# Designing a minibinder for an AsnC family transcriptional regulator

Target sequence: MRSLESLEIRILTELQKNGRLTNQDLADLVGLSPSACWRRVRSLEEEGVIKNYQARVSGAKVGFPETIFARVSLEKHSDNLVQNFEDAIINQPEVIECFATSGDSDYLLRVVASDISAYDHFIQKFLLKIEGVSQVRSNFQLREVKGLSPYPL

Starting binder: SKKKLTVNITRGESPDPSLYFYILRLEAFDPESGALRIDYFALRVKEPLTKEDLLAIRDEMIEQVADQIGDYDPNIETNINI

Backbone model:
């Protein structure tokens, strides 16, 4: 893959800080004409360097004040059990992130809930019912020390 | 002050009706930091478990995570509803 030019790095740096910059504002910040800036951003989007633009929402202000980091272990790692688990997770809105990880658990989930009771219900009615799930280790987030931050380009 | 451990043991509905499904929920609360840890252990077995079996499994569950929990009150509140 090609390396990023210094100008592209500046574009990505500014967009990671504020995805709502107008094309004119971005062009001014990076020293391009509006048309040149638009073409460079379009190219980064078409290549998948810029994946998407999404608002980051406060869970606490929209009814999901609890964030739980759940580590899930499967009792067996057949292709069928793995696929069934991952398909179930993809379709479950309470799970806002899921990663297959190395270590003493198979998956790390970020789960959001209105309270502890809602989390217990989610675990017992959904997660533990997935075939092969043997253990769920949960740590409740106490506070967010640092949120999702820009890549250091 | 030592962490307080609570274990709740319930019987759940198994997707496979030939199996007995038990859920052990371990809650460890650190009153000094406010940290909360909740671990679940799911058992799917062909024969029903006795209260004595479940208490032994509780002890094994706690032993498995004891290093991660640290210092705790050995008087473990346990509720069994099966």
């Amino acid at each position: 893959m090609r390396s990023l030019e210094s100008l592209e790095i500046r574009i990505l740096t500014e967009l990671q800080k504020n995805g709502r910059l107008t094309n004119q504002d971005l062009a001014d910040l990076v020293g391009l004409s509006p048309s040149a800036c638009w073409r460079r951003v379009r190219s980064l989007e078409e290549e998948g360097v810029i994946k998407n633009y999404q608002a980051r929402v406060s869970g606490a202000k929209v009814g999901f004040p609890e964030t739980i980091f759940a580590r899930v272990s499967l009792e067996k790692h057949s292709d069928n059990l793995v696929q069934n688990f991952e398909d179930a997770i993809i379709n479950q809105p309470e799970v806002i992130e899921c990663f297959a990880t190395s270590g003493d658990s198979d998956y790390l989930l970020r789960v959001v809930a209105s309270d502890i009771s809602a989390y217990d219900h989610f675990i017992q009615k959904f997660l533990l019912k997935i075939e092969g799930v043997s253990q769920v280790r949960s740590n409740f987030q106490l506070r967010e020390v640092k949120g999702l931050s820009p890549y250091p380009l | 002050s030592k962490k307080k451990l609570t274990v709740n043991i319930t019987r759940g509905e198994s997707p496979d009706p030939s199996l007995y499904f038990y859920i052990l929920r371990l809650e460890a609360f650190d009153p000094e930091s406010g940290a909360l840890r909740i671990d679940y252990f799911a058992l799917r077995v062909k024969e029903p478990l006795t209260k004595e079996d479940l208490l032994a499994i509780r002890d094994e569950m706690i032993e498995q995570v004891a290093d991660q929990i640290g210092d705790y009150d050995p008087n473990i509140e346990t509720n069994i509803n099966i």

All structures and outcomes here are computed from models of the binding interface, not measured.

## The binder's third strand

Trial 1. What does R37L+Y40K+F41E do to the starting design?

Result: Computed binding falls far below that of the parent, the best design so far, and no reliable pose emerges. In the parent, binder Tyr40 rests against target Ile123, Leu128 and Val136, and binder Phe41 against target Gln135. Charged replacements probably suit this packing poorly.

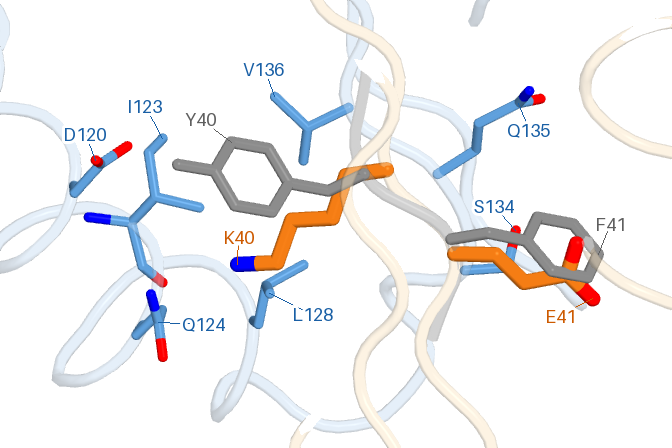
Y40K+F41E overlaid on the parent's pose near target Leu128, Gln135 and Val136, with old side chains gray, new ones orange and target residues blue. In every panel, a dashed line is a polar contact in that particular model; a bond that most other predictions lack is treated as absent in the text.

Trial 2. How does A35I+Y40H+R44Y fare?

Result: It is a poorer predicted binder. Binder His40 keeps some of tyrosine's packing but loses its hydrogen bond to target Asp120, while binder Tyr44 lacks arginine's hydrogen bonds to the target backbone. Either loss could matter; binder position 35 stays peripheral.

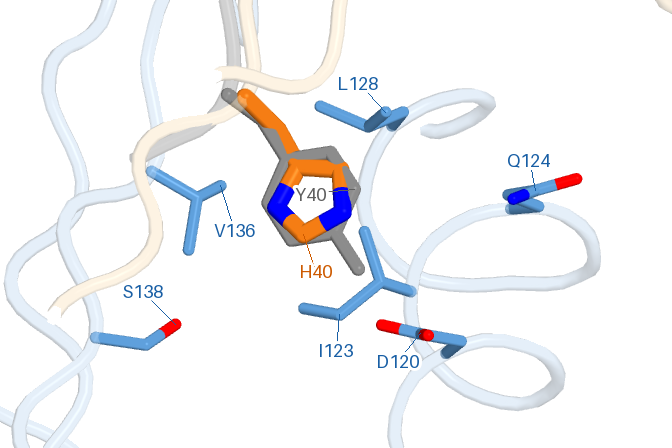
Y40H beside target Asp120, Ile123 and Leu128.

Trial 3. What about R44L alone?

Result: The swap is predicted to weaken binding. Binder Arg44 donates hydrogen bonds to the backbone of target Leu128 and Val133. Leucine's side chain has no donors and only grazes Val133, which likely explains the drop.

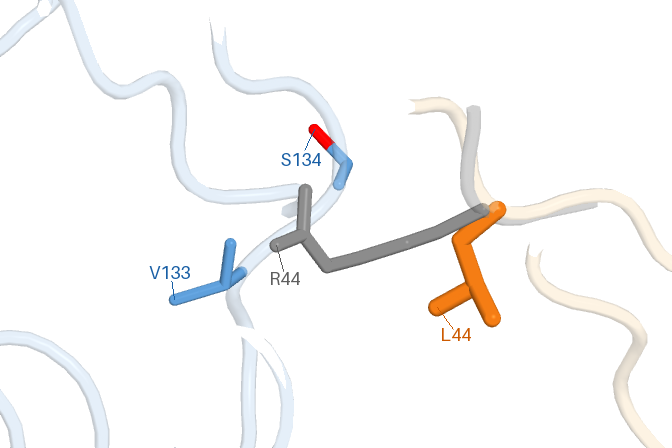
R44L near target Val133 and Ser134, with the parent overlaid on the new pose.

Trial 4. What follows from I38Y?

Result: Computed binding is about unchanged, and the parent stays. Binder Tyr38 still meets target Phe140 and reaches Ile116, but the hydrogen bonds to target Ser138 disappear. The added packing may offset that loss.

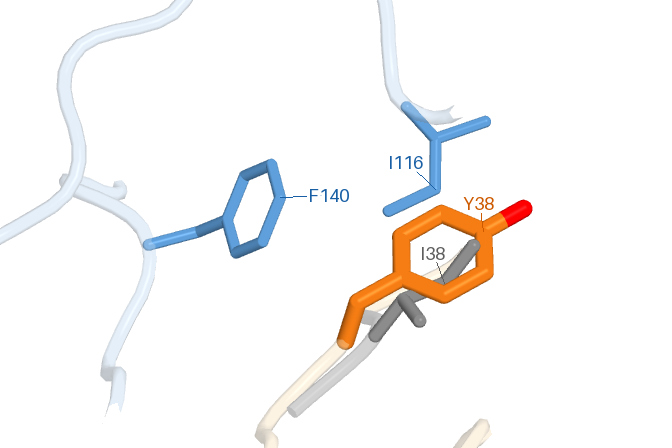
I38Y near target Ile116 and Phe140, with the parent overlaid on the new pose.

## Facing the target's helix

Trial 5. What does G12E do?

Result: It is predicted to strengthen binding greatly, making this the new parent. Gly12, on the binder's first strand, had no lasting contact; glutamate forms a salt bridge with target Lys125. Binder Glu13 and Arg44 also gain hydrogen bonds to target Lys129 and Ile130, respectively, suggesting that the charge pair settles the surrounding interface.

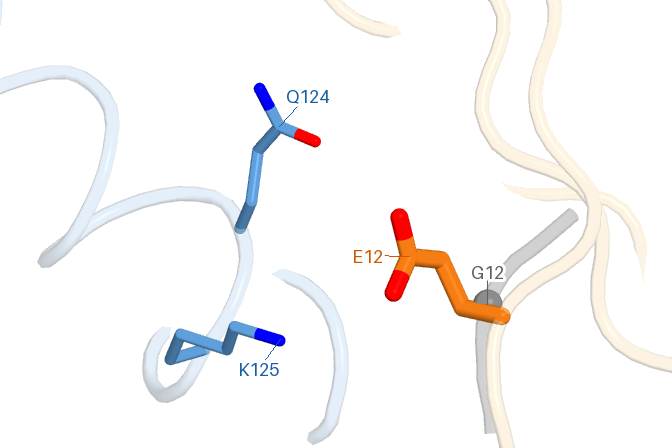
G12E beside target Gln124 and Lys125.

Trial 6. How does R25V+I38Y+Q68V compare with this parent?

Result: Computed binding drops sharply, and the pose is uncertain. The valines cannot reproduce binder Arg25's salt bridge to target Asp120 or binder Gln68's hydrogen bonds to target Arg71 and Arg137. Since the earlier parent tolerated I38Y, they are the likelier causes.

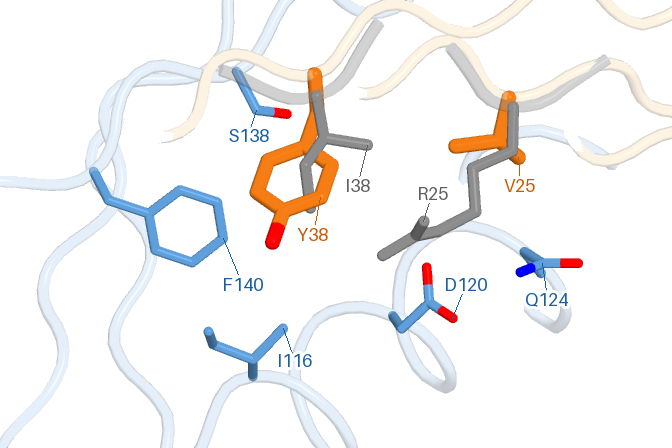
I38Y+R25V overlaid on the parent's pose near target Asp120, Ser138 and Phe140.

## Along the target's strand

Trial 7. What happens with R37E+D39W+V45T?

Result: Computed binding goes up, and all three swaps are carried forward. Binder Arg37 sat near the like charges of target Arg71 and Arg137; glutamate instead forms a salt bridge with Arg137 and a hydrogen bond with target Asn139. Binder Trp39 lies against Arg137, as aspartate did, and binder Thr45 makes no stable contact. Relief of repulsion is plausible, though no swap is tested alone.

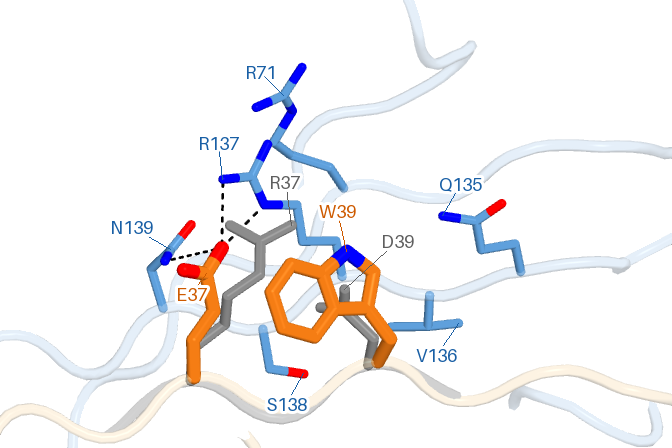
R37E+D39W near target Arg71, Arg137 and Asn139.

Trial 8. What is the effect of T10V+S18T+W39D?

Result: The set is predicted to be harmless, but is not kept. Binder positions 10 and 18 make little or no contact, and Asp39 still meets target Arg137. Binder Glu37 loses its salt bridge while Glu12 gains one to target Lys129, so the changes may cancel.

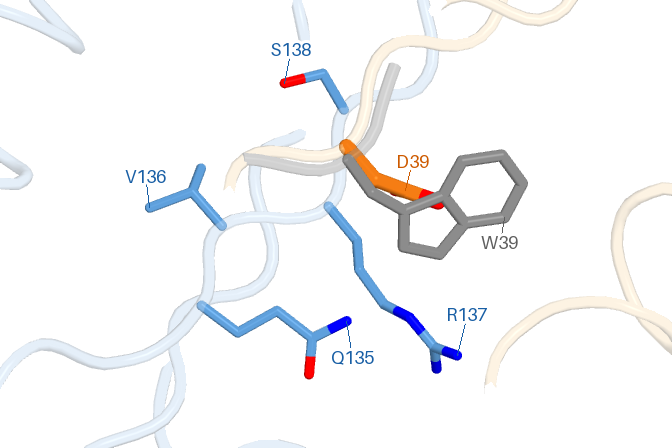
W39D beside target Gln135 and Arg137.

Trial 9. How does A42L fare?

Result: It is a much poorer predicted binder. Binder Leu42 keeps the backbone hydrogen bond with target Ser134 but loses alanine's snug fit there. Binder Glu13 and Pro15 lose contacts with target Lys129, as does binder Phe21 with target Leu128. The extra bulk probably pushes this region apart.

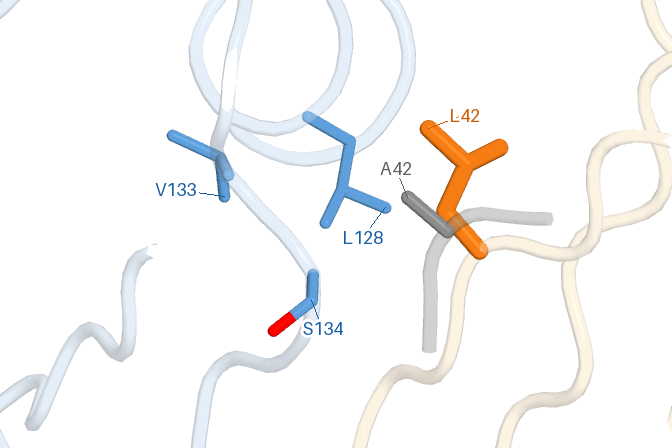
A42L near target Leu128, Val133 and Ser134.

Trial 10. What comes of E12P+E37G+W39R?

Result: These swaps are predicted to be very harmful. Binder Pro12 and Gly37 give up the salt bridges to target Lys125 and Arg137. Binder Arg39 gains a hydrogen bond to target Gln135 but puts positive charge beside Arg137. Together they likely spoil the charge match.

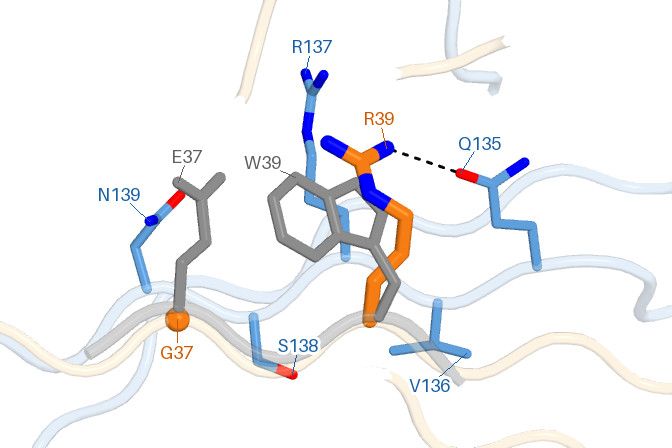
W39R+E37G near target Gln135, Arg137 and Asn139.

Trial 11. And E37Q+A42Y+V65Q?

Result: Predicted binding weakens greatly, with no dependable pose to inspect. Binder Gln37 lacks the charge that paired with target Arg137, and binder Tyr42 may crowd target Ser134. Binder Val65 had only brushed target Gln135.

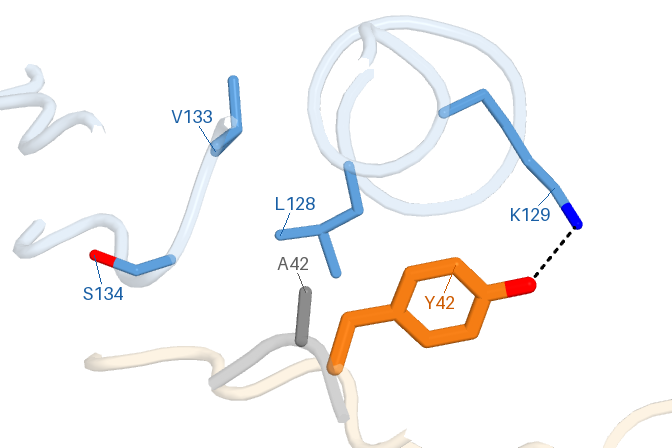
A42Y near target Leu128, Val133 and Ser134.

Trial 12. What does I38K+W39Y+F41V do?

Result: Computed binding goes down steeply. Binder Lys38 gains a salt bridge to target Asp120, yet binder Glu12 and Glu37 lose theirs. Binder Tyr39 stays against target Arg137, while binder Val41 hardly reaches target Gln135, where phenylalanine packed. The losses apparently outweigh the new charge pair.

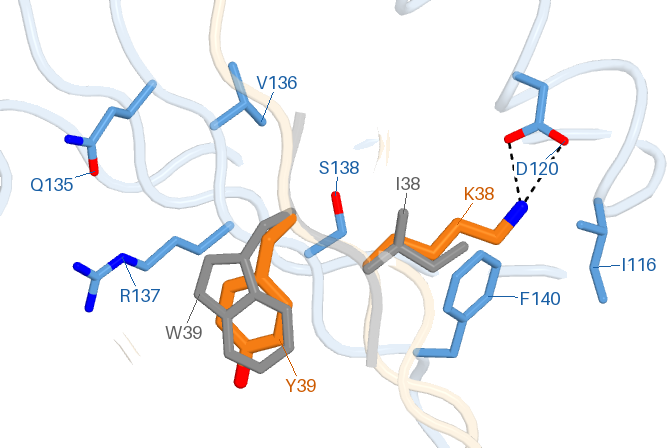
I38K+W39Y near target Asp120, Arg137 and Phe140.

## The binder's helix, sheet and loops

Trial 13. What happens with A56K?

Result: Predicted binding holds about level, and the parent stays. Neither alanine nor lysine at this position on the binder's helix keeps contact with the target, which probably explains the indifference.

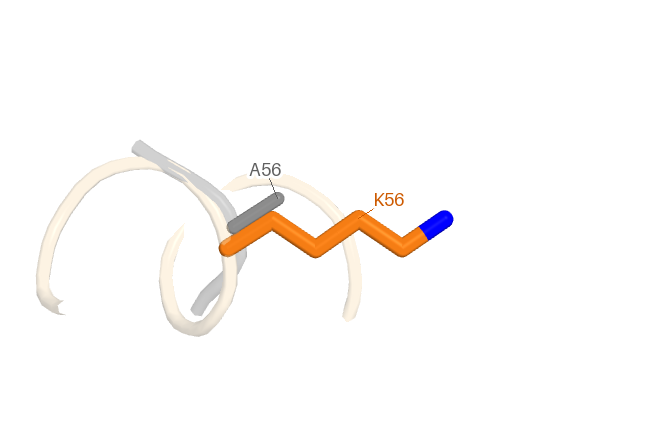
A56K, with no target residue near enough to draw.

Trial 14. How does I38Q compare?

Result: This swap is predicted to be harmful. Binder Gln38 preserves the contacts with target Ser138 and Phe140, but binder Tyr40 loses packing against target Tyr119, Gln124 and Val136. Isoleucine and tyrosine offer more nonpolar surface than glutamine, which may suit this patch.

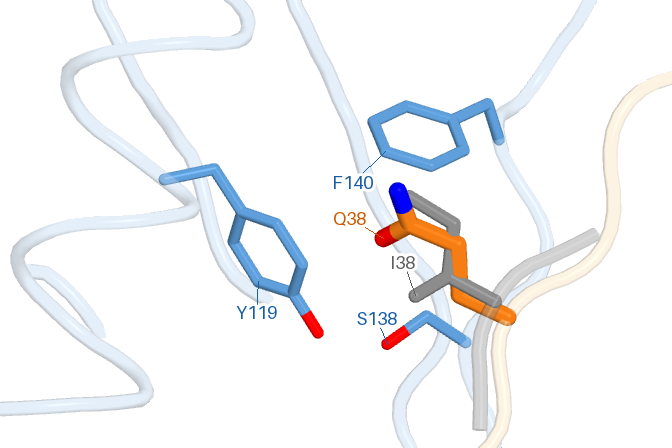
I38Q beside target Tyr119, Ser138 and Phe140.

Trial 15. What about F21I+E37K+V65A?

Result: The variant is a far poorer predicted binder and cannot be placed with confidence. Binder Lys37 would bring positive charge back toward target Arg137, and F21I removes a ring that lay against target Leu128 and Lys129. Both may contribute; binder Val65 had little contact to lose.

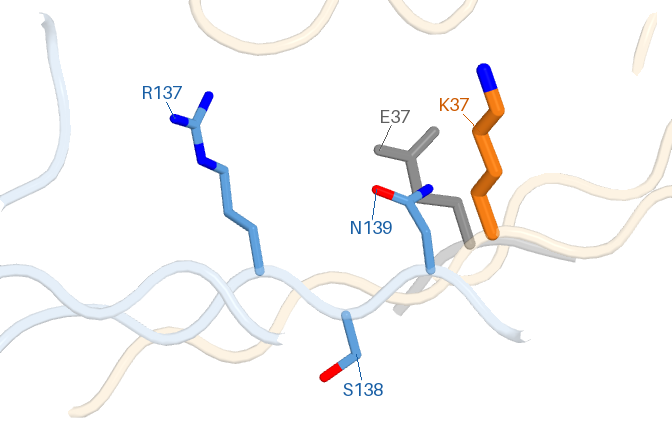
E37K near target Arg137, Ser138 and Asn139.

Trial 16. What follows from F41L+A42T+R44L?

Result: The combination is predicted to weaken binding greatly. Binder Leu41 still meets target Gln135, and binder Thr42 adds hydrogen bonds to the backbone of target Val133 and Ser134. However, binder Leu44 loses arginine's hold on the backbone of target Leu128, Ile130 and Val133. Trial 3 suggests this accounts for part of the drop.

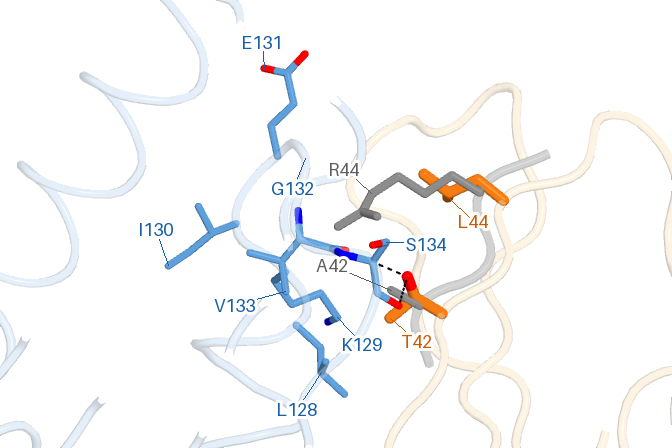
A42T+R44L near target Leu128, Ile130, Val133 and Ser134.

Trial 17. What is the effect of P15W?

Result: Computed binding goes down. Pro15, in a binder loop, rests against target Lys129, which tryptophan merely skims. Binder Glu13 and Arg44 lose hydrogen bonds to target Lys129 and Ile130, although binder Glu12 gains a salt bridge to Lys129. Proline's rigidity may help position the loop.

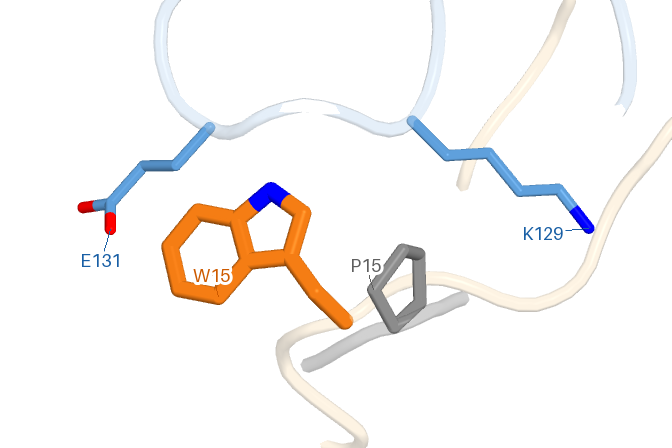
P15W beside target Lys129 and Glu131.

Trial 18. How does M61K+Q64Y+P74E fare?

Result: The set is predicted to be helpful and is kept. On the binder's helix, Tyr64 retains glutamine's hydrogen bond to target Gln135 and adds packing against it. Binder Lys61 and Glu74 make no lasting contact, while binder Glu12 gains a salt bridge to target Lys129. The ring may contribute, but its effect is not isolated.

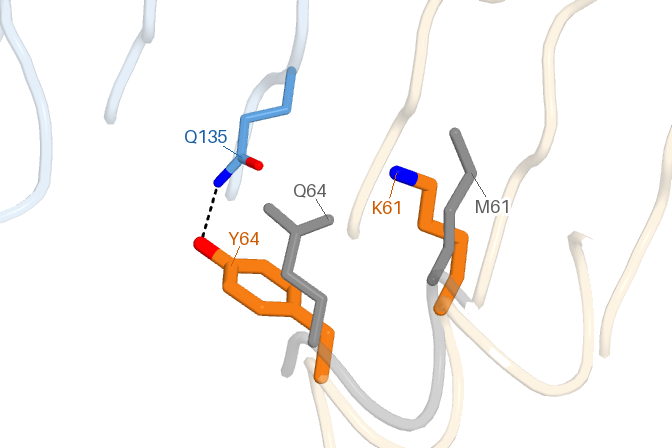
Q64Y+M61K with target Gln135.

## What the target wants from a binder

The best design, a far better predicted binder than the start, carries G12E+R37E+D39W+V45T+M61K+Q64Y+P74E.

Final sequence: SKKKLTVNITREESPDPSLYFYILRLEAFDPESGALEIWYFALRTKEPLTKEDLLAIRDEKIEYVADQIGDYDENIETNINI

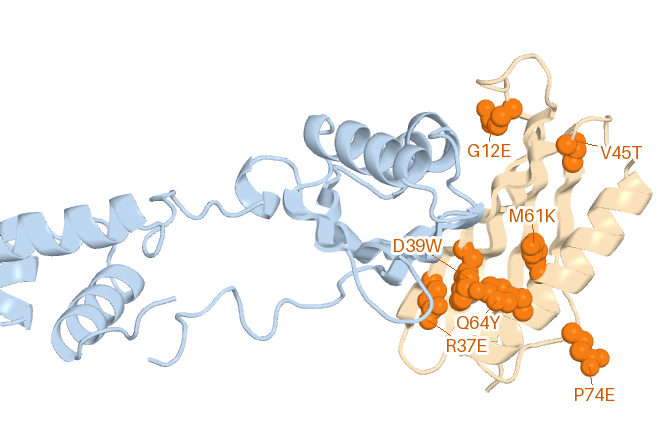
The final complex, with the target pale blue, the binder pale orange and side chains that differ from the start as orange spheres.

The predictions favor a binder strand whose positions 38, 40 and 42 pair, backbone to backbone, with target Ser138, Val136 and Ser134. On that strand they favor isoleucine or tyrosine at 38, a small alanine at 42 and arginine at 44 to reach the target backbone. Combined swaps also suggest keeping binder Tyr40 and Phe41, while position 39 appears more tolerant.

Around this core, the models prefer glutamate at binder position 12, facing target Lys125 and Lys129, and proline at binder position 15. With less certainty, they favor binder Glu37 opposite target Arg137, binder Arg25 opposite target Asp120, and aromatic rings at binder positions 21 and 64.

They disfavor bulk at binder position 42, glutamine at 38 and leucine at 44, and probably also charges at 40 and 41 and positive side chains facing target Arg137.